# Fitting a helical minibinder to a UPF0235 protein

The starting design is an 85-residue minibinder that rests its first and third helices against UPF0235 protein EGM51_01790, from the PVC group.

Target sequence: MPWFEDRGDHLVLNVRVVPRASRDEIAGRMGDALKVRIQAPPVDGKANAYLIKFLSKHWKIPKNSIEILSGETGRNKRLRLSNPTEKIRKELLSFGDE

Starting design: SEAEELLKKLIKKVVNNFRLYAKDIQKLYGVKVPKEVIDYLVRRLRRKGRKINPELSRDELLDKLYDIMDEFIDELEQEVKRLQQ

Here is the predicted structure of the unmutated complex.
């Protein structure tokens, strides 16, 4: 299963989250997922909101362009990114051939 | 050495974060993981961290340490799931 799929008007992306990290960062690819580290604790919906806020800021896209499709309560999440920019596509592709 | 001292400090930071996560997840799922289990996981995390080449850059050290933390979080979460059953 691909770690991300480009559907043109949206991307579907697998993400593996490490909460309680020292800083927020996209840490490259691990197998079938993008590694994302966040400083937030894993408390109910706060980690999900924090993740979306971080990715929104990092990719410079609206928060409502980022939707959690699955893994609401787990560390392995599947996201939908609506109307992705070419910069986002280039960044994700840079991790795919490493 | 200076490199070994930096690795030691970074291990301490990551261990502290792991202990905080253990507290969080126990509260989230309403379980108590025995202290000896958590301490055992911490000792193994420290041991694995000490095997990292200390001559790596700070960013590389942290990347490897957080990959190790990820591994032990998986083990902790398995224990939490068993305790919920």
């Amino acid at each position: 299963m691909p770690w991300f799929e480009d559907r043109g008007d949206h991307l579907v992306l697998n993400v593996r989250v490490v909460p309680r990290a020292s800083r927020d960062e996209i840490a490259g690819r691990m197998g079938d997922a993008l590694k994302v580290r966040i400083q937030a604790p894993p408390v109910d919906g706060k980690a999900n909101a924090y993740l979306i806020k971080f990715l929104s800021k990092h990719w410079k896209i609206p928060k409502n362009s980022i939707e959690i499709l699955s893994g609401e309560t787990g560390r392995n999440k599947r996201l939908r990114l609506s109307n992705p920019t070419e910069k986002i596509r280039k960044e994700l592709l840079s991790f795919g051939d490493e | 050495s200076e490199a070994e001292e930096l690795l030691k400090k970074l291990i301490k930071k990551v261990v502290n974060n792991f202990r905080l996560y253990a507290k969080d997840i126990q509260k989230l799922y309403g379980v108590k993981v025995p202290k000896e289990v958590i301490d055992y996981l911490v000792r193994r995390l420290r041991r694995k961290g000490r095997k990292i080449n200390p001559e790596l850059s700070r960013d590389e050290l942290l990347d490897k340490l957080y990959d190790i933390m990820d591994e032990f979080i998986d083990e902790l979460e398995q224990e939490v799931k068993r305790l919920q059953q």

Helix 1 lies across the target loops carrying R20 and P42. Helix 3 turns a row of acidic side chains toward the target's R16, R23, K35, R37 and R75. Nothing here has been assayed: all structures and effects on binding are model predictions.

Each candidate applies one or more edits to the working design, meaning the best design so far.

## Around the target's R20 and S22

Q: The first candidate is L28→M + Y66→D. Binder L28 grazes target P42 and D44, while binder Y66 lies against target A21, S22 and R37 and hydrogen-bonds to S22. Would the pair be expected to raise or lower binding?

A: Raise it, by this prediction, and both edits enter the working design. M28 makes only glancing contact. D66 keeps the hydrogen bonds to the target's S22 side chain and backbone, despite sitting near its acidic E25. A compact carboxylate may suit this loop, but neither edit can be credited alone.

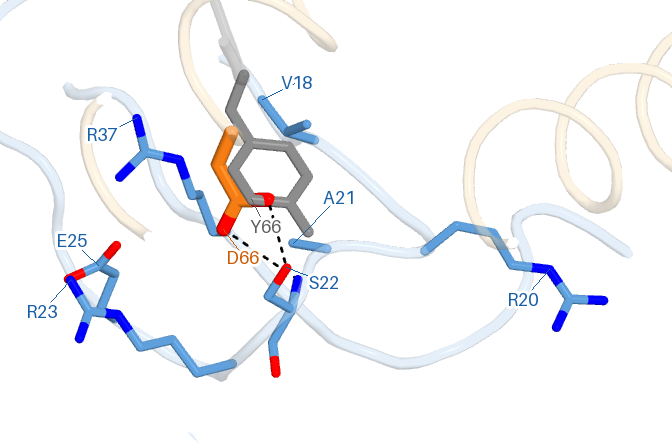
Y66→D near target S22, E25 and R37, with the old side chain gray, the new one orange and target residues blue. Only one of the repeated predictions is pictured each time, with dashes for its possible hydrogen bonds; the text counts only contacts that most of the models share.

Q: Binder N17 hydrogen-bonds to the backbone of target R20, and binder D59 forms a salt bridge with target R23. What would you expect from N17→F + D59→N?

A: Expect much weaker binding. The model cannot place this candidate reliably, so there are no new contacts to show which edit is responsible.

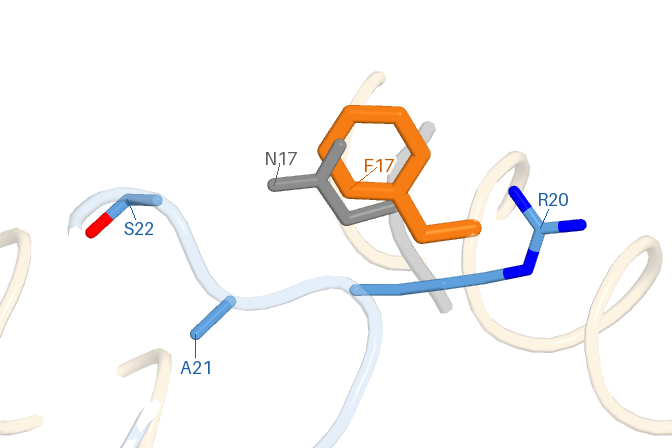
N17→F beside target R20, A21 and S22.

Q: In helix 1, V14 only brushes target S22. What is your best estimate: does V14→K strengthen, weaken or preserve binding?

A: Weakens, by this estimate. The lysine gains a hydrogen bond to target S22, but binder K13 and D66 stop packing against that serine, and binder Y21 loses target R20. The longer side chain may unsettle its neighbors.

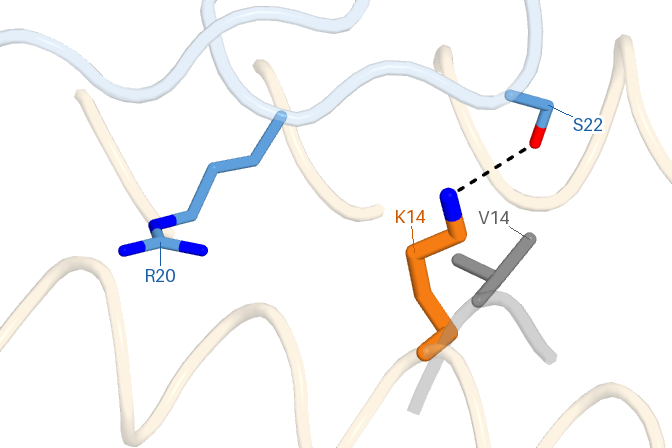
V14→K with target R20 and S22.

Q: Binder Y21 nestles against target P19, R20 and P42. How would binding shift with Y21→H?

A: It is predicted to weaken sharply, with no dependable bound arrangement. Aromatic rings often stack well on prolines, and the smaller, more polar histidine may cover this patch poorly.

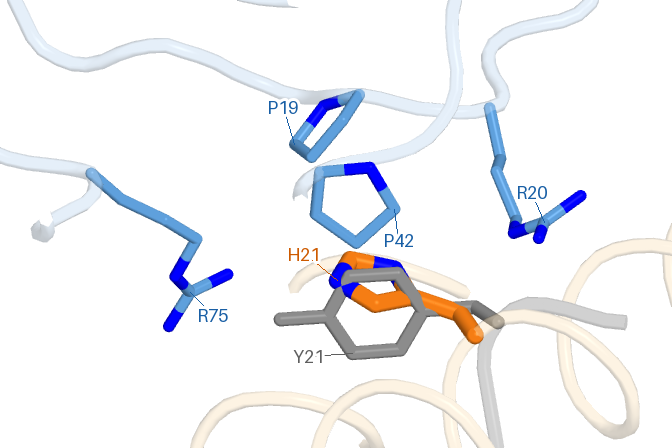
Y21→H among target P19, R20, P42 and R75.

Q: N17→V replaces the helix 1 asparagine that bonds to the backbone of target R20. Would it be expected to raise or lower binding?

A: Lower it greatly, the model predicts, and the binder's position becomes uncertain. Valine's side chain cannot form hydrogen bonds, which may explain the loss.

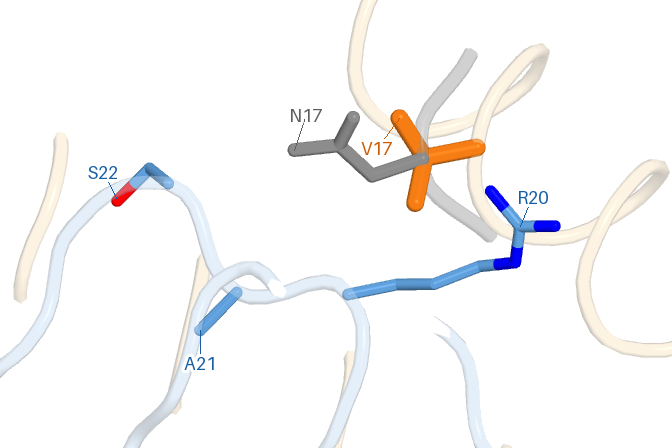
N17→V next to target R20, A21 and S22.

Q: Binder D24 forms a salt bridge with target R20 and leans on P42. What would you expect from D24→Y?

A: Expect weaker binding. Tyrosine still meets the proline, but the salt bridge goes, as does binder Y21's packing on target R20. Added bulk apparently cannot replace the charge pairing.

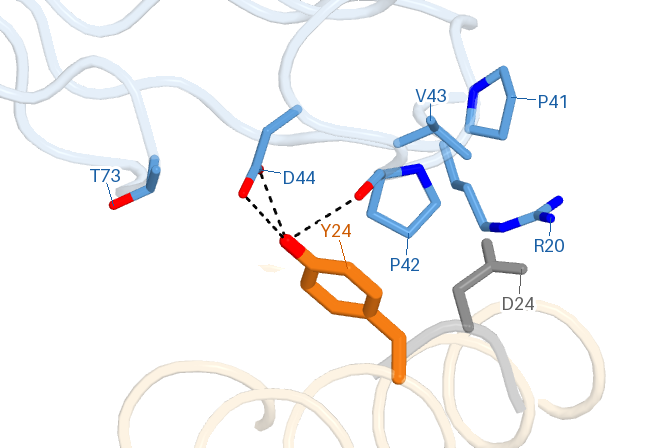
D24→Y with target R20 and the loop from P41 to D44.

## Helix 3 and the target's basic face

Q: Binder D67 makes salt bridges to K35 and R37 on a target strand. Does D67→N strengthen, weaken or preserve binding?

A: Preserves it, by this estimate. Asparagine hydrogen-bonds to the same partners, suggesting that a neutral polar group is enough here. With no clear gain, the working design keeps D67.

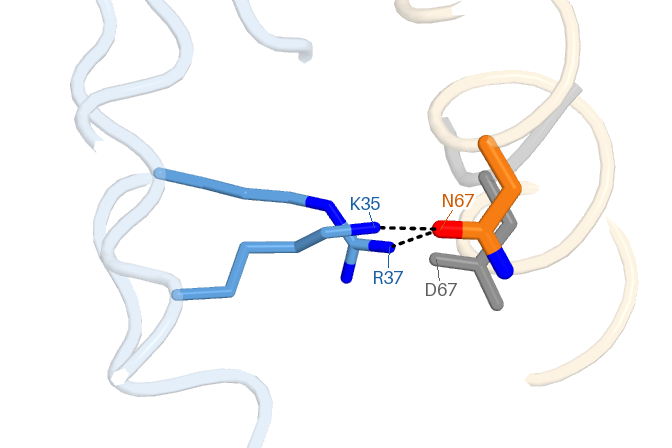
D67→N facing target K35 and R37.

Q: Binder D66 hydrogen-bonds to target S22 and packs against it and R37, close to E25. How would binding shift with D66→N?

A: It would likely weaken, according to the model. Asparagine removes the like-charge pairing with target E25 but retains only the R37 contact. The lost bonds to the serine seem to matter more than any repulsion relieved.

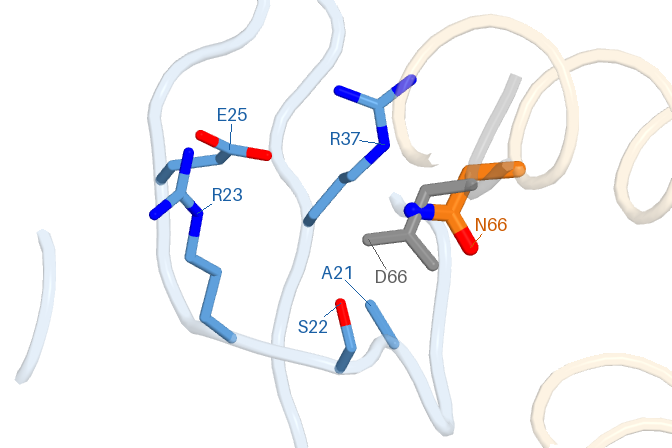
D66→N among target S22, E25 and R37.

Q: Binder D24 pairs with target R20, while binder D63 pairs with target R37 near E25. Would D24→T + D63→M be expected to raise or lower binding?

A: Lower it by a wide margin, in this prediction, and no trustworthy complex emerges. Removing an arginine partner from each contacting helix is a plausible cause, though the edits' shares cannot be separated.

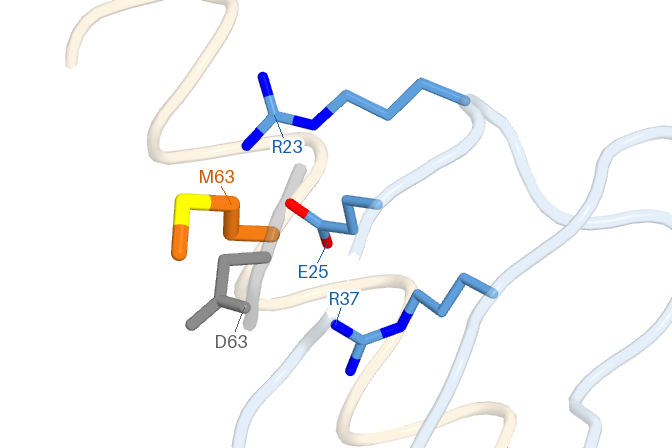
D63→M with target R23, E25 and R37.

Q: Binder L62 sits at the fringe of target S22 and R23. What would you expect from L62→D?

A: Expect far weaker binding. A salt bridge to target R23 appears, but binder D66 loses its bond to the target's S22 backbone, and binder K13 and Y21 lose some packing. The new charge may pull the interface out of register.

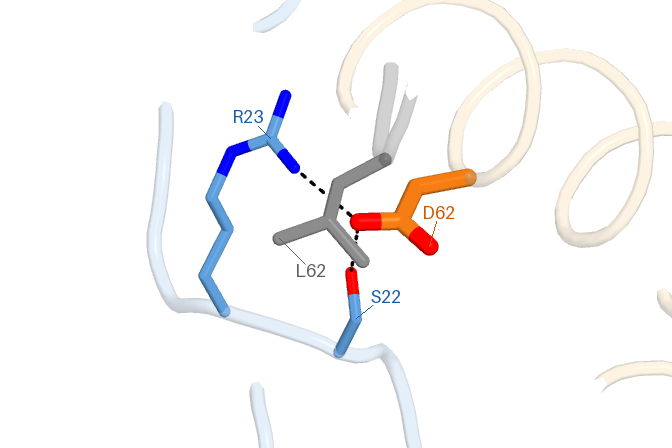
L62→D beside target S22 and R23.

Q: In the working design, D70 rests on target V18 and makes salt bridges to K35 and R75. Does D70→E strengthen, weaken or preserve binding?

A: Strengthens, by this estimate, and E70 joins the working design. Glutamate keeps those partners and adds a salt bridge to target R16. Its extra methylene probably brings the same charge within better reach of the basic cluster.

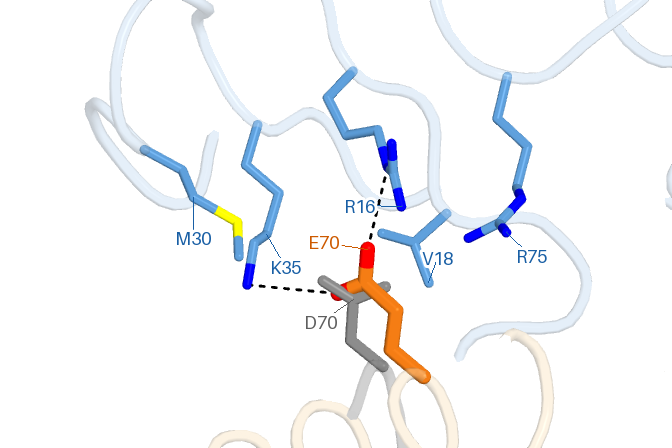
D70→E among target R16, V18, K35 and R75.

## Along the target loop from P19 to R23

Q: Binder D59 packs against target R23 and pairs with its charge. How would binding shift with D59→N alone?

A: It is predicted to stay about level, so D59 remains. Asparagine keeps the packing without the salt bridge, which appears dispensable. This points to N17→F as the likelier problem in the earlier pair, although the working design has changed since.

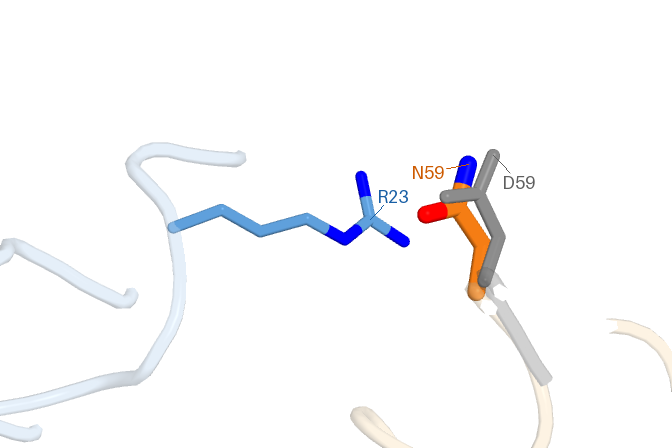
D59→N next to target R23.

Q: Binder K13 in helix 1 and L62 in helix 3 both touch target S22. Would K13→R + L62→K be expected to raise or lower binding?

A: Lower it, most likely, in the model. R13 has no stable contact with the target, while K62 still meets the serine. The lost contact or the added positive charge near target R23 could be responsible.

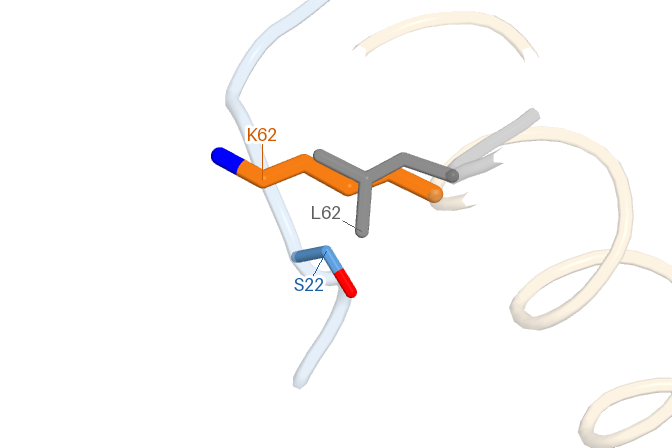
L62→K beside target S22.

Q: Binder D66 now fits against target A21, S22 and R37, still hydrogen-bonded to S22. What would you expect from D66→S?

A: Expect weaker binding. Like asparagine, serine holds on only to target R37, and nearby contacts rearrange. Polarity alone seems insufficient to keep the bonds to target S22.

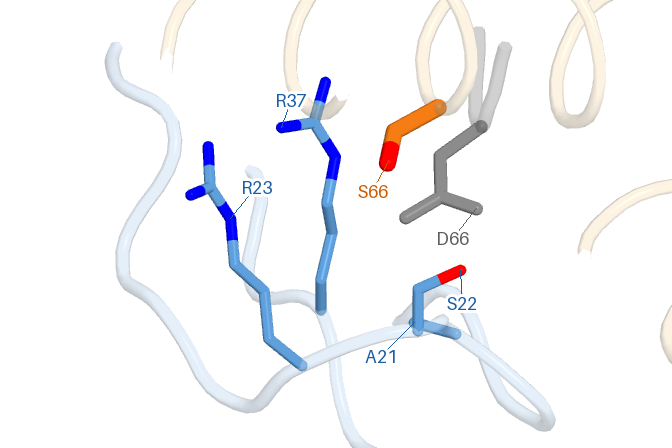
D66→S with target A21, S22, R23 and R37.

Q: Binder N17 lies against target R20 and bonds to its backbone. Does N17→D strengthen, weaken or preserve binding?

A: Weakens it severely, by this estimate. Aspartate has nearly the same shape, yet scarcely reaches target R20. Asparagine probably donates a hydrogen bond to a backbone carbonyl, something the side chains of aspartate, valine and phenylalanine cannot do.

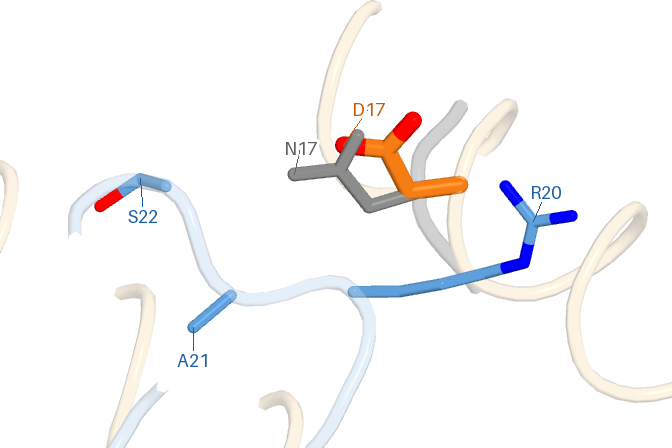
N17→D near target R20, A21 and S22.

Q: In helix 3, I73 makes only slight contact with target P19 and R75. How would binding shift with I73→Q?

A: It is predicted to strengthen, and Q73 enters the working design. Glutamine hydrogen-bonds to the target's P19 backbone and to R75. Its amide likely satisfies polar groups that isoleucine could only sit beside.

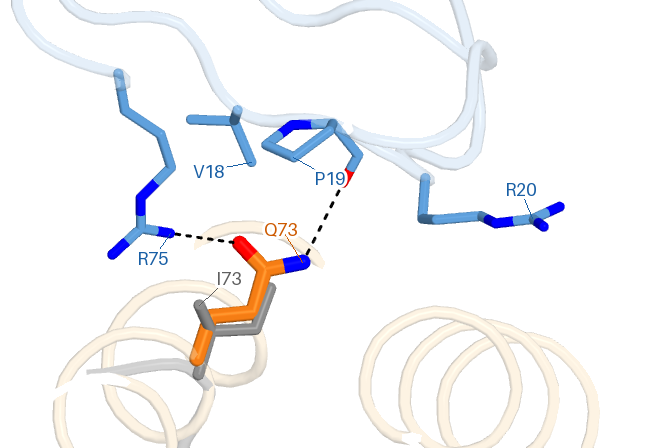
I73→Q among target V18, P19, R20 and R75.

## The whole interface

The best design overall carries L28→M + Y66→D + D70→E + I73→Q. It is predicted to bind far better than the start, with a confidently modelled interface.

Final design: SEAEELLKKLIKKVVNNFRLYAKDIQKMYGVKVPKEVIDYLVRRLRRKGRKINPELSRDELLDKLDDIMEEFQDELEQEVKRLQQ

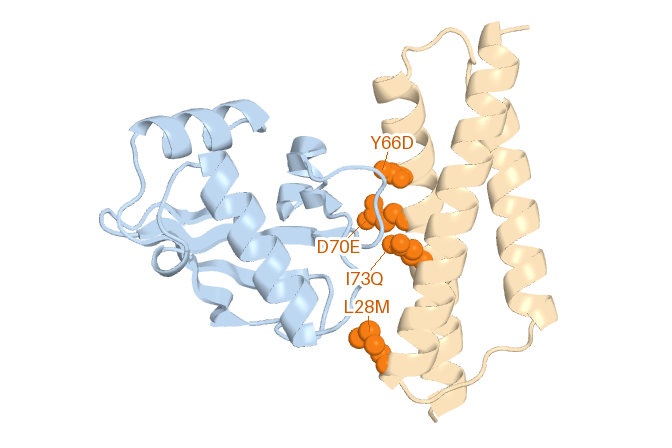
The final complex, with the target pale blue, the binder pale orange and side chains that differ from the start as orange spheres.

On binder helix 1, the predictions favor asparagine at 17, tyrosine at 21 against the target's prolines, and aspartate at 24 opposite target R20. Every replacement tried at 17 fares badly, though the final model shows N17 simply packing on that arginine, so the hydrogen-bond explanation remains an inference.

On helix 3, they favor aspartate at 66 to engage target S22, glutamate's reach at 70, and a glutamine amide at 73 linking target P19 and R75. Binder D63, D74 and E77 supply further salt bridges, though none is tested alone. Positions 59 and 67 each tolerate a neutral amide.

The predictions argue against lysine at binder position 14 and for keeping leucine at 62. Even on this basic surface, an added acid can cost more than it gains, so avoid new contacts that come at the expense of the fit around target R20 and S22.